Mutational analysis of a minibinder against a PIN domain nuclease

The target was a PIN domain nuclease from Spirosomataceae, a component of a toxin-antitoxin system.

Target sequence: MAYLLDTHVVLWALDEENRLSEKSKSIISDPNSPCSVSIISFFEIAIKKKIGKLELSKSISEYIQELERIGITILPISDTALNCYEIIPYISGHGDPFDRLILATAMSESLVVISADEKFEKYKDIVKILW

Starting binder sequence: SPSTPEELLRAADFLARTSDRIQAALDRIIARGNANNPNVRFLEMLLKLHGIFLRDFRRRVRRGDPSDFDSELRMLREVSAFIGAALEELIRQQ

Computed backbone of the complex, before any changes:
């Protein structure tokens, strides 16, 4: 079973572990549970910090170094993920394009998404979501 | 006050034209034999992603979806600016 962490879960795992569910802590700390984060999460972080929608305690390079230290793989954006992005149904009037790309990556790579975001529950028929 | 749909679509059109100019400049760099440069390949991927975001944004604006489109537009502008800055760096290196 392989996992994809959404953007907030990555930040919580590194900065605010107490905000993780017990299930997500168990998965992230288990060396037998491969965990990944998309490179798009770091673009999301950079953009949202610039527009005042996200605060960081560390530089992006420090976050990347910590992810490497704990064995979380950073995934590139693939053409397959972009194709999946185009076919994911649009549900509700709210669509964060980064969240949709995270879902597309999970779909294309057969990954289980770890996320507390209630919006992802709407996609549980096409991507497995855990919290 | 929130932007009108017409203002949102005009802004999206501007970003799309900016992306077209960036792609044209990138194509010239590629024609000079730099097609396999990892930074060139990554920039092409970001342009493709930005185009997908803009197409989706326009569709939802035209459809009248309830969304914070002004916040989404600010994000799309910053993605465009990031791509533009990355292109300028590639040009300086050639």
């Amino acid at each position: 079973m392989a996992y994809l962490l959404d953007t907030h879960v990555v930040l919580w795992a590194l900065d605010e572990e107490n905000r993780l569910s017990e299930k997500s802590k168990s998965i992230i700390s288990d060396p037998n549970s491969p965990c990944s984060v998309s490179i798009i999460s770091f673009f999301e972080i950079a953009i949202k910090k610039k527009i005042g929608k996200l605060e960081l305690s560390k530089s992006i390079s420090e976050y990347i170094q910590e992810l490497e230290r704990i064995g979380i793989t950073i995934l590139p954006i693939s053409d397959t993920a972009l194709n999946c992005y185009e076919i994911i149904p649009y549900i509700s009037g709210h669509g964060d394009p980064f969240d949709r790309l995270i879902l597309a990556t999970a779909m294309s790579e057969s990954l289980v998404v770890i996320s507390a975001d209630e919006k992802f529950e709407k996609y549980k028929d096409i991507v497995k979501i855990l919290w | 006050s929130p932007s009108t749909p017409e203002e949102l679509l005009r802004a999206a059109d501007f970003l799309a034209r900016t992306s077209d100019r960036i792609q044209a400049a990138l194509d010239r760099i590629i024609a000079r034999g730099n097609a396999n440069n990892p930074n060139v390949r990554f920039l092409e991927m970001l342009l493709k992603l930005h185009g997908i975001f803009l197409r989706d944004f326009r569709r939802r604006v035209r459809r009248g979806d309830p969304s914070d489109f002004d916040s989404e537009l600010r994000m799309l502008r910053e993605v465009s600016a990031f791509i533009g800055a990355a292109l300028e760096e590639l040009i300086r290196q050639q």

All structures and binding effects reported here were predicted by computation, and none is an experimental finding.

Following E78D, the binder was predicted to bind the target more strongly than the starting design did. Position 78, in the binder's third helix, lay against target I51 both before and after the mutation, which kept the negative charge and shortened the side chain by a methylene group. Elsewhere, binder F53 replaced binder L49 as a partner of target L101. These small shifts did not clearly explain the gain. The mutant became the incumbent, the design on which further mutations were made.

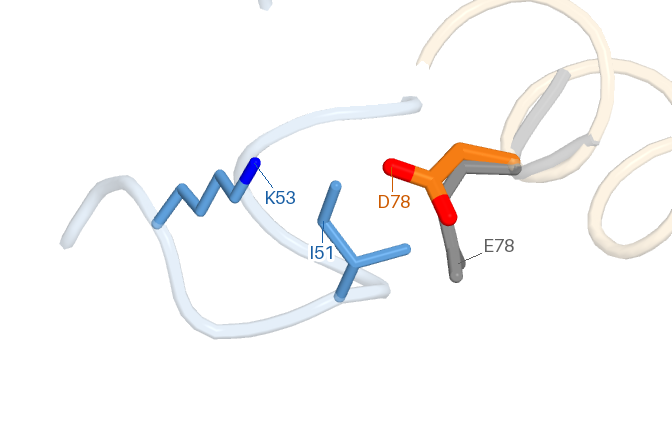
E78D with target I51 and K53, the old binder overlaid on the new pose, showing the old side chain in gray, the new one in orange and target residues in blue. Dashes in these pictures mark polar contacts in a single prediction; the description keeps to bonds found in a majority of the models.

Mutant V79T showed essentially no change in computed affinity. In the third helix, binder V79 had touched target I47 and F98. Threonine kept only I47, and binder M75 also lost touch with target F98. Threonine has nearly the size and branching of valine, which probably made its hydroxyl tolerable on this nonpolar patch. The incumbent was retained.

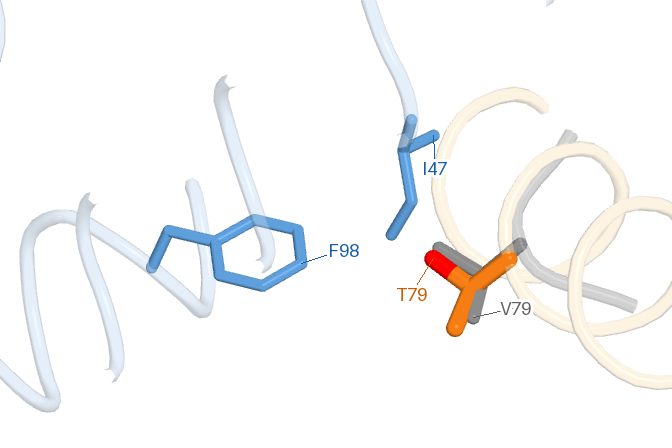
V79T with target I47 and F98.

With F82R, predicted binding went down sharply. Binder F82, further along the third helix, had rested against target A46, I47 and K50, whereas the mutant could not be placed reliably on the target. A likely reason was that arginine put a positive charge on a largely nonpolar surface beside a lysine. The mutation was discarded.

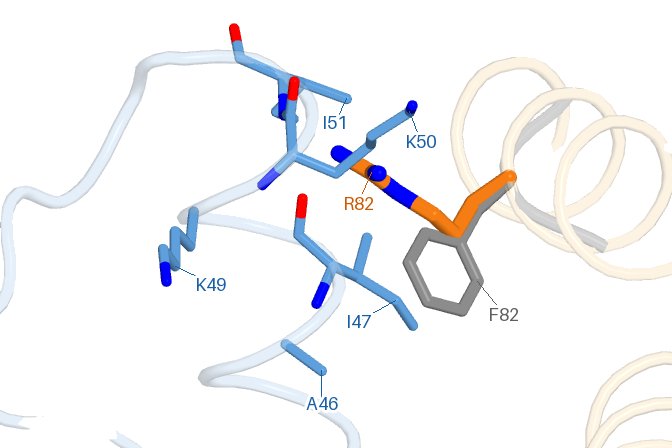
F82R overlaid on the earlier design's pose, with target A46, I47, K49, K50 and I51.

If tested, V79A+F82L would be expected to come out behind the incumbent. Binder A79 touched target F43 in place of I47 and F98, while binder L82 kept target A46 and I47, gained F43 and lost K50. The binder's second helix also changed partners, with F42 and M45 both leaving target F43. The smaller side chains may have filled this hydrophobic region less well, although their separate effects were unknown. Neither was kept.

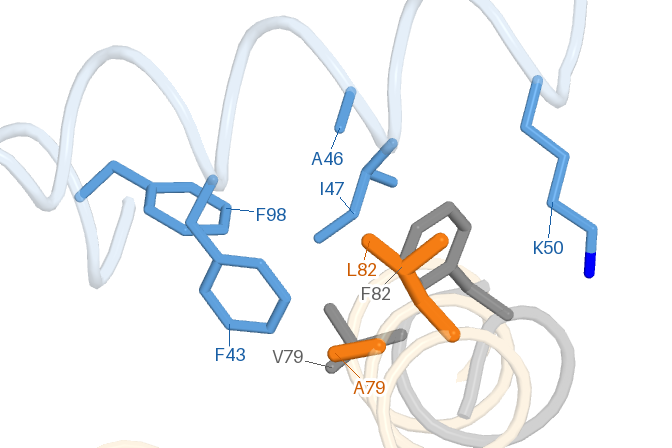
V79A+F82L with target F43, A46, I47, K50 and F98.

Following M75P, the modelled binder bound about as strongly as before. Binder M75, in the third helix, had reached across target D96, P97 and F98. Proline touched P97 alone, and binder V79 lost its contact with target I47. Although proline tends to strain a helix, no clear penalty appeared, suggesting that the full reach of methionine was dispensable. The incumbent stood.

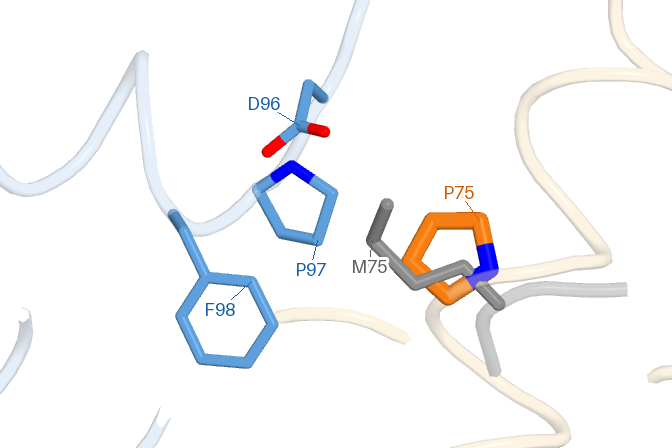
M75P with target D96, P97 and F98.

Mutant G84R, assessed against the target, gave no appreciable change in predicted affinity. Neither glycine nor arginine at this position in the binder's third helix made a lasting contact with the target, which probably explained why a large charged group mattered so little. The mutation was not carried forward.

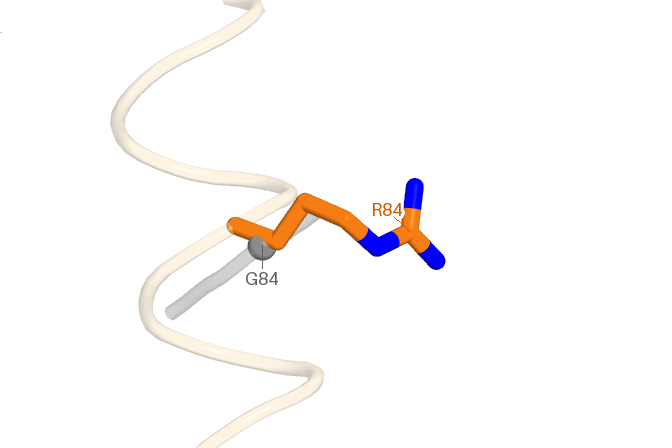
G84R, with no target residue near enough to be drawn.

With F42A+R74E, computed binding went up. In the binder's second helix, A42 still touched target F43 despite the removal of the aromatic ring. In the third helix, binder R74 had lacked a stable partner, and E74 came just within reach of target K53. Reversing the charge near a lysine may have helped, as may reducing the bulk beside target F43, but neither mutation was examined alone. Both joined E78D in the new incumbent.

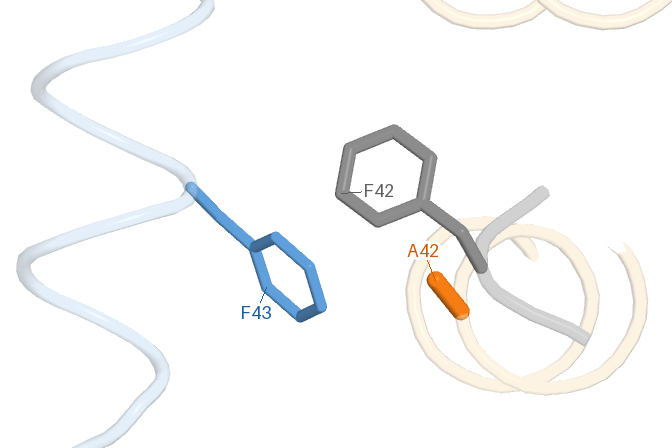
F42A with target F43.

In a test, D56L+D78V would be expected to trail the incumbent. Binder D56, in the second helix, had contacted target Y85, and leucine contacted both Y85 and E86. Binder D78 by now formed a salt bridge with target K53; valine remained against target I51 but could not supply that charge pairing. Binder V79 also came away from target I47 and F98. The missing salt bridge and looser packing were plausible causes, though a cost from D56L could not be excluded. The pair was dropped.

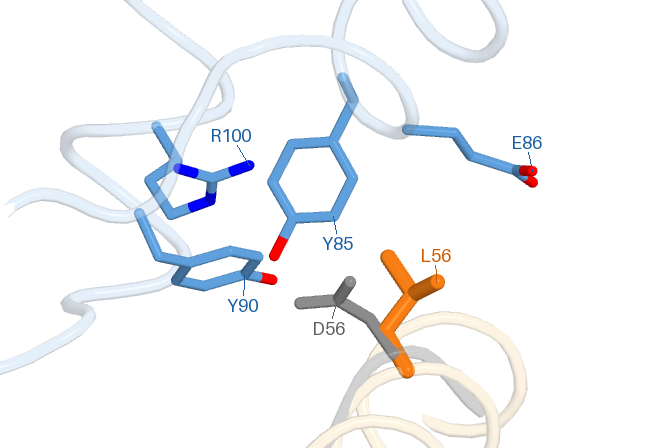
D56L with target Y85, E86, Y90 and R100.

Following V79R, the binder was predicted to bind far more weakly. Arginine formed a salt bridge with target D96 and stayed against F98, but gave up I47. The disturbance spread: binder D56 lost target Y85, binder M75 lost target F98, and the salt bridge from binder D78 to target K53 disappeared. Given that threonine had been tolerated, the site appeared to suit a compact side chain, and a new ion pair did not make up for the disruption. The incumbent kept V79.

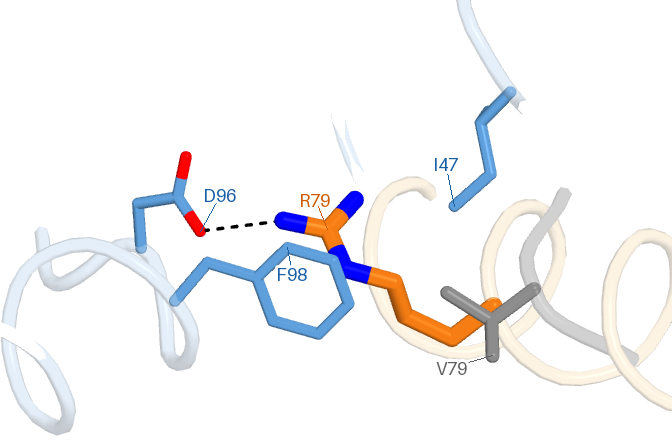
V79R with target I47, D96 and F98.

Mutant L49S+M75H showed a large loss in modelled affinity. Binder L49, in the second helix, had sat among the hydrophobic target residues F43, I77 and L101. The mutant adopted a different pose, in which serine hydrogen-bonded to target Y85 and Y90 and touched P97, while binder H75 met target D96 instead of P97 and F98. Because position 75 had accepted proline, the loss of a hydrophobic anchor at 49 seemed the likelier cause, but histidine could also have contributed. The mutant was rejected.

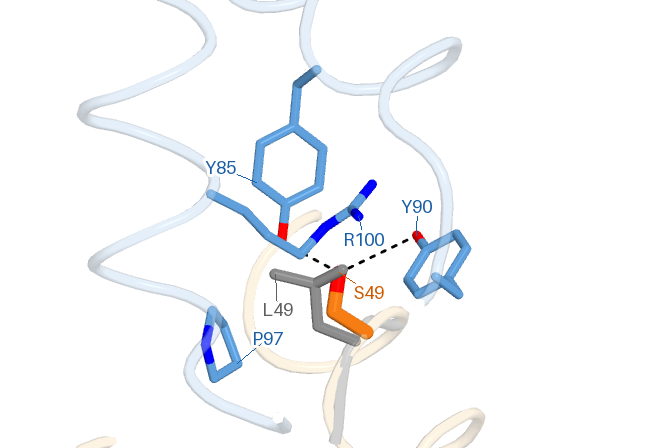
L49S with target Y85, Y90, P97 and R100, the old binder overlaid on the new pose.

When F82R was introduced again, now alongside F42A+R74E, predicted binding fell steeply. The incumbent's phenylalanine still lay against target A46, I47 and K50, and arginine again left no dependable model of the complex. The same result in a second background supported the inference that this surface favored a nonpolar partner. The incumbent was unchanged.

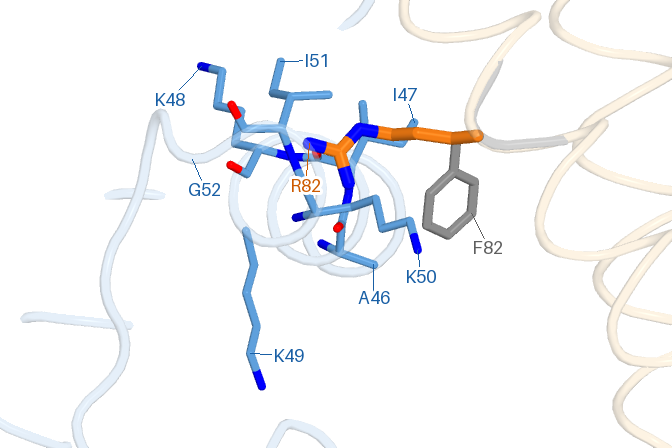
F82R overlaid on the earlier design's pose, with target residues A46 through G52.

If tested, K48R+I83K would be expected to come out ahead of the incumbent. In the second helix, binder R48 preserved the salt bridge that lysine had made with target D79 and added contact with target L82. Position 83, in the binder's third helix, had no persistent target contact as either residue. Binder I52 gained target E86, while binder L49 lost target F43. Arginine's longer, flat-ended side chain may have combined charge pairing with better packing, although an indirect benefit from I83K remained possible. Both mutations were carried forward.

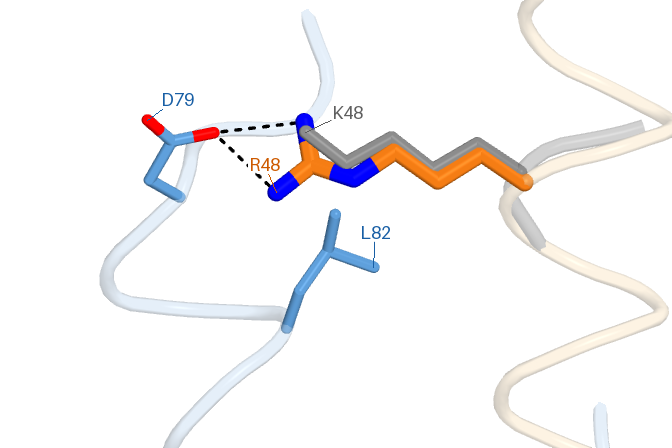
K48R with target D79 and L82.

Mutant V79T, remade in this incumbent, showed about the same computed affinity. As before, threonine held target I47 and let go of F98, which this time picked up a contact from binder F53. Shape again seemed to matter more than strict hydrophobicity at position 79. The mutation was not adopted.

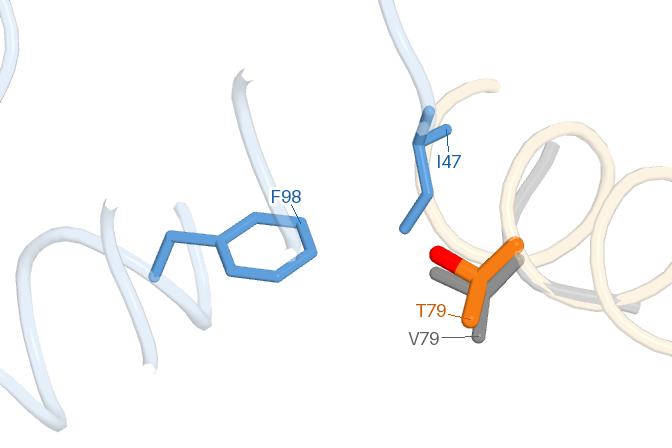
V79T in the updated background, with target I47 and F98.

With L46S+E72V, modelled binding went down. Binder position 46, in the second helix, still touched target F43, and binder position 72, in the third, still touched target G95. However, target F43 exchanged binder A42 and M45 for binder L49 and F82, and binder I52 lost target E86. A small polar serine probably covered the aromatic ring less well than leucine had, and valine is less favorable in a helix than glutamate, but the two effects were not separated. The incumbent was retained.

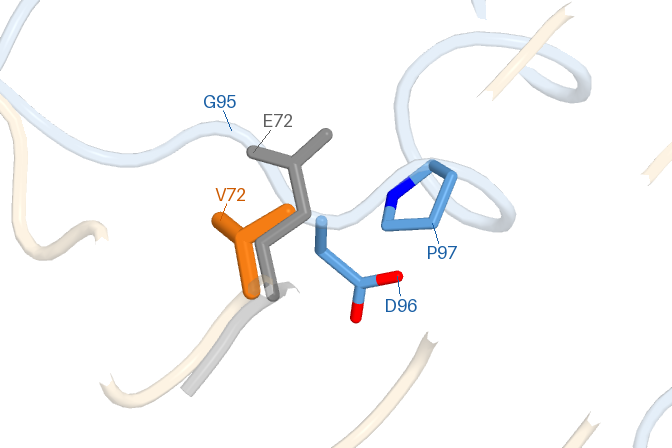
E72V with target G95, D96 and P97.

Following L49F, the binder was predicted to bind more strongly. In the incumbent, binder L49 had touched only target I77, whereas phenylalanine reached I40, F43 and I77. Binder M45 gave up its own contact with target I77. The larger ring appeared to fill this hydrophobic site more completely, consistent with the poor showing of the mutant that carried serine here. As the only mutation, L49F could be credited with the gain, and it entered the incumbent.

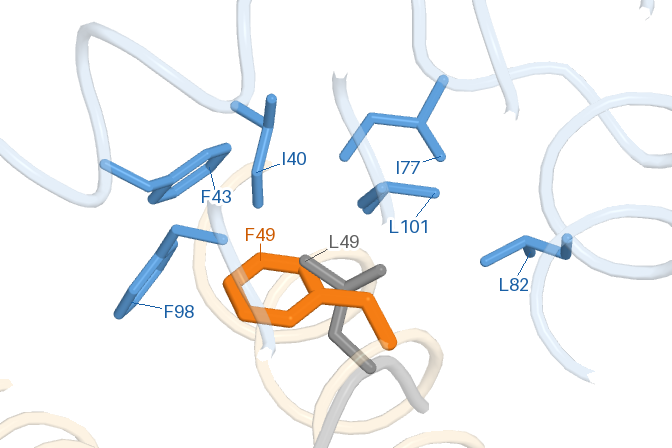
L49F with target I40, F43, I77, L82, F98 and L101.

Mutant F53Y+F82V gave a large loss in predicted affinity. Binder F53, in the second helix, had contacted target Y85, P97 and L101, of which tyrosine retained only P97. Binder V82 kept target I47 but no longer reached A46 or K50. Binder M45 and F49 both left target F43, the former for I77 and the latter for Y85 and P97, and binder D56 lost target Y85. The added hydroxyl may have fitted poorly in a nonpolar site, and valine was probably too short to replace a ring; either or both could have been responsible. The pair was discarded.

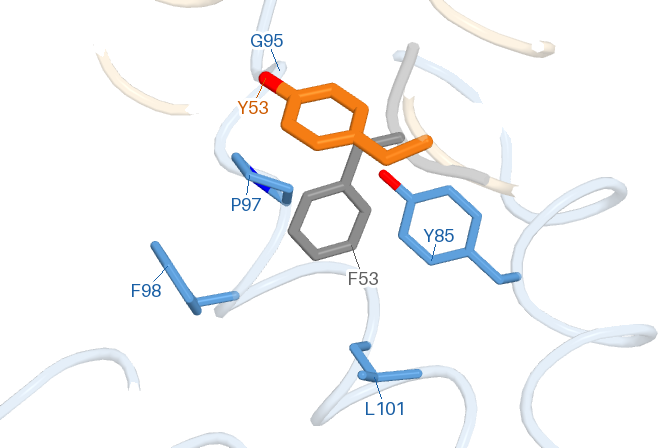
F53Y with target Y85, G95, P97, F98 and L101.

The best design overall carried F42A+K48R+L49F+R74E+E78D+I83K. It was predicted to bind far better than the starting design, and its interface was modelled with confidence.

Final binder sequence: SPSTPEELLRAADFLARTSDRIQAALDRIIARGNANNPNVRALEMLLRFHGIFLRDFRRRVRRGDPSDFDSELEMLRDVSAFKGAALEELIRQQ

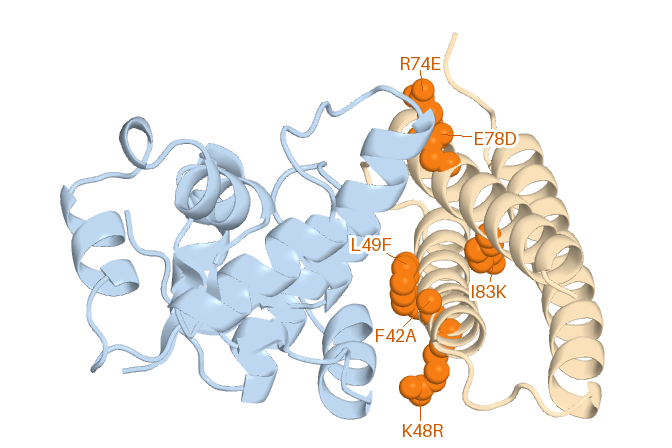
The whole final complex, with the target in pale blue, the binder in pale orange and the side chains that differ from the start as orange spheres.

Taken together, the predictions favored a hydrophobic face on the binder's second and third helices, with phenylalanine at positions 49, 53 and 82. Binder F49 covered target I40, F43 and I77; binder F53 covered target Y85, P97 and L101; and binder F82 covered target A46, I47 and K50. Single mutations supported the choices at 49 and 82, whereas 53 was changed only in combination. Around these rings, the nonpolar binder residues A42, M45 and L46 surrounded target F43, and binder I52 met target L82, Y85 and E86. A compact valine or threonine suited binder position 79 beside target I47. Binder position 75 tolerated proline, and 84 tolerated arginine.

The favored design bordered this face with complementary charges. On the second helix, binder R48 paired with target D79, and binder R55 and R59 with target E86. On the third, binder E74 and D78 paired with target K53, with aspartate preferred to glutamate at 78. The binder's loop residues S67 and D68, which were never varied, added hydrogen bonds to target Y90 and the backbone of G93, respectively. The predictions argued most directly against arginine at binder positions 79 and 82. On the weaker evidence of double mutants, they also argued against serine at 46 or 49, tyrosine at 53, removal of the charge at 78 and smaller side chains at 82.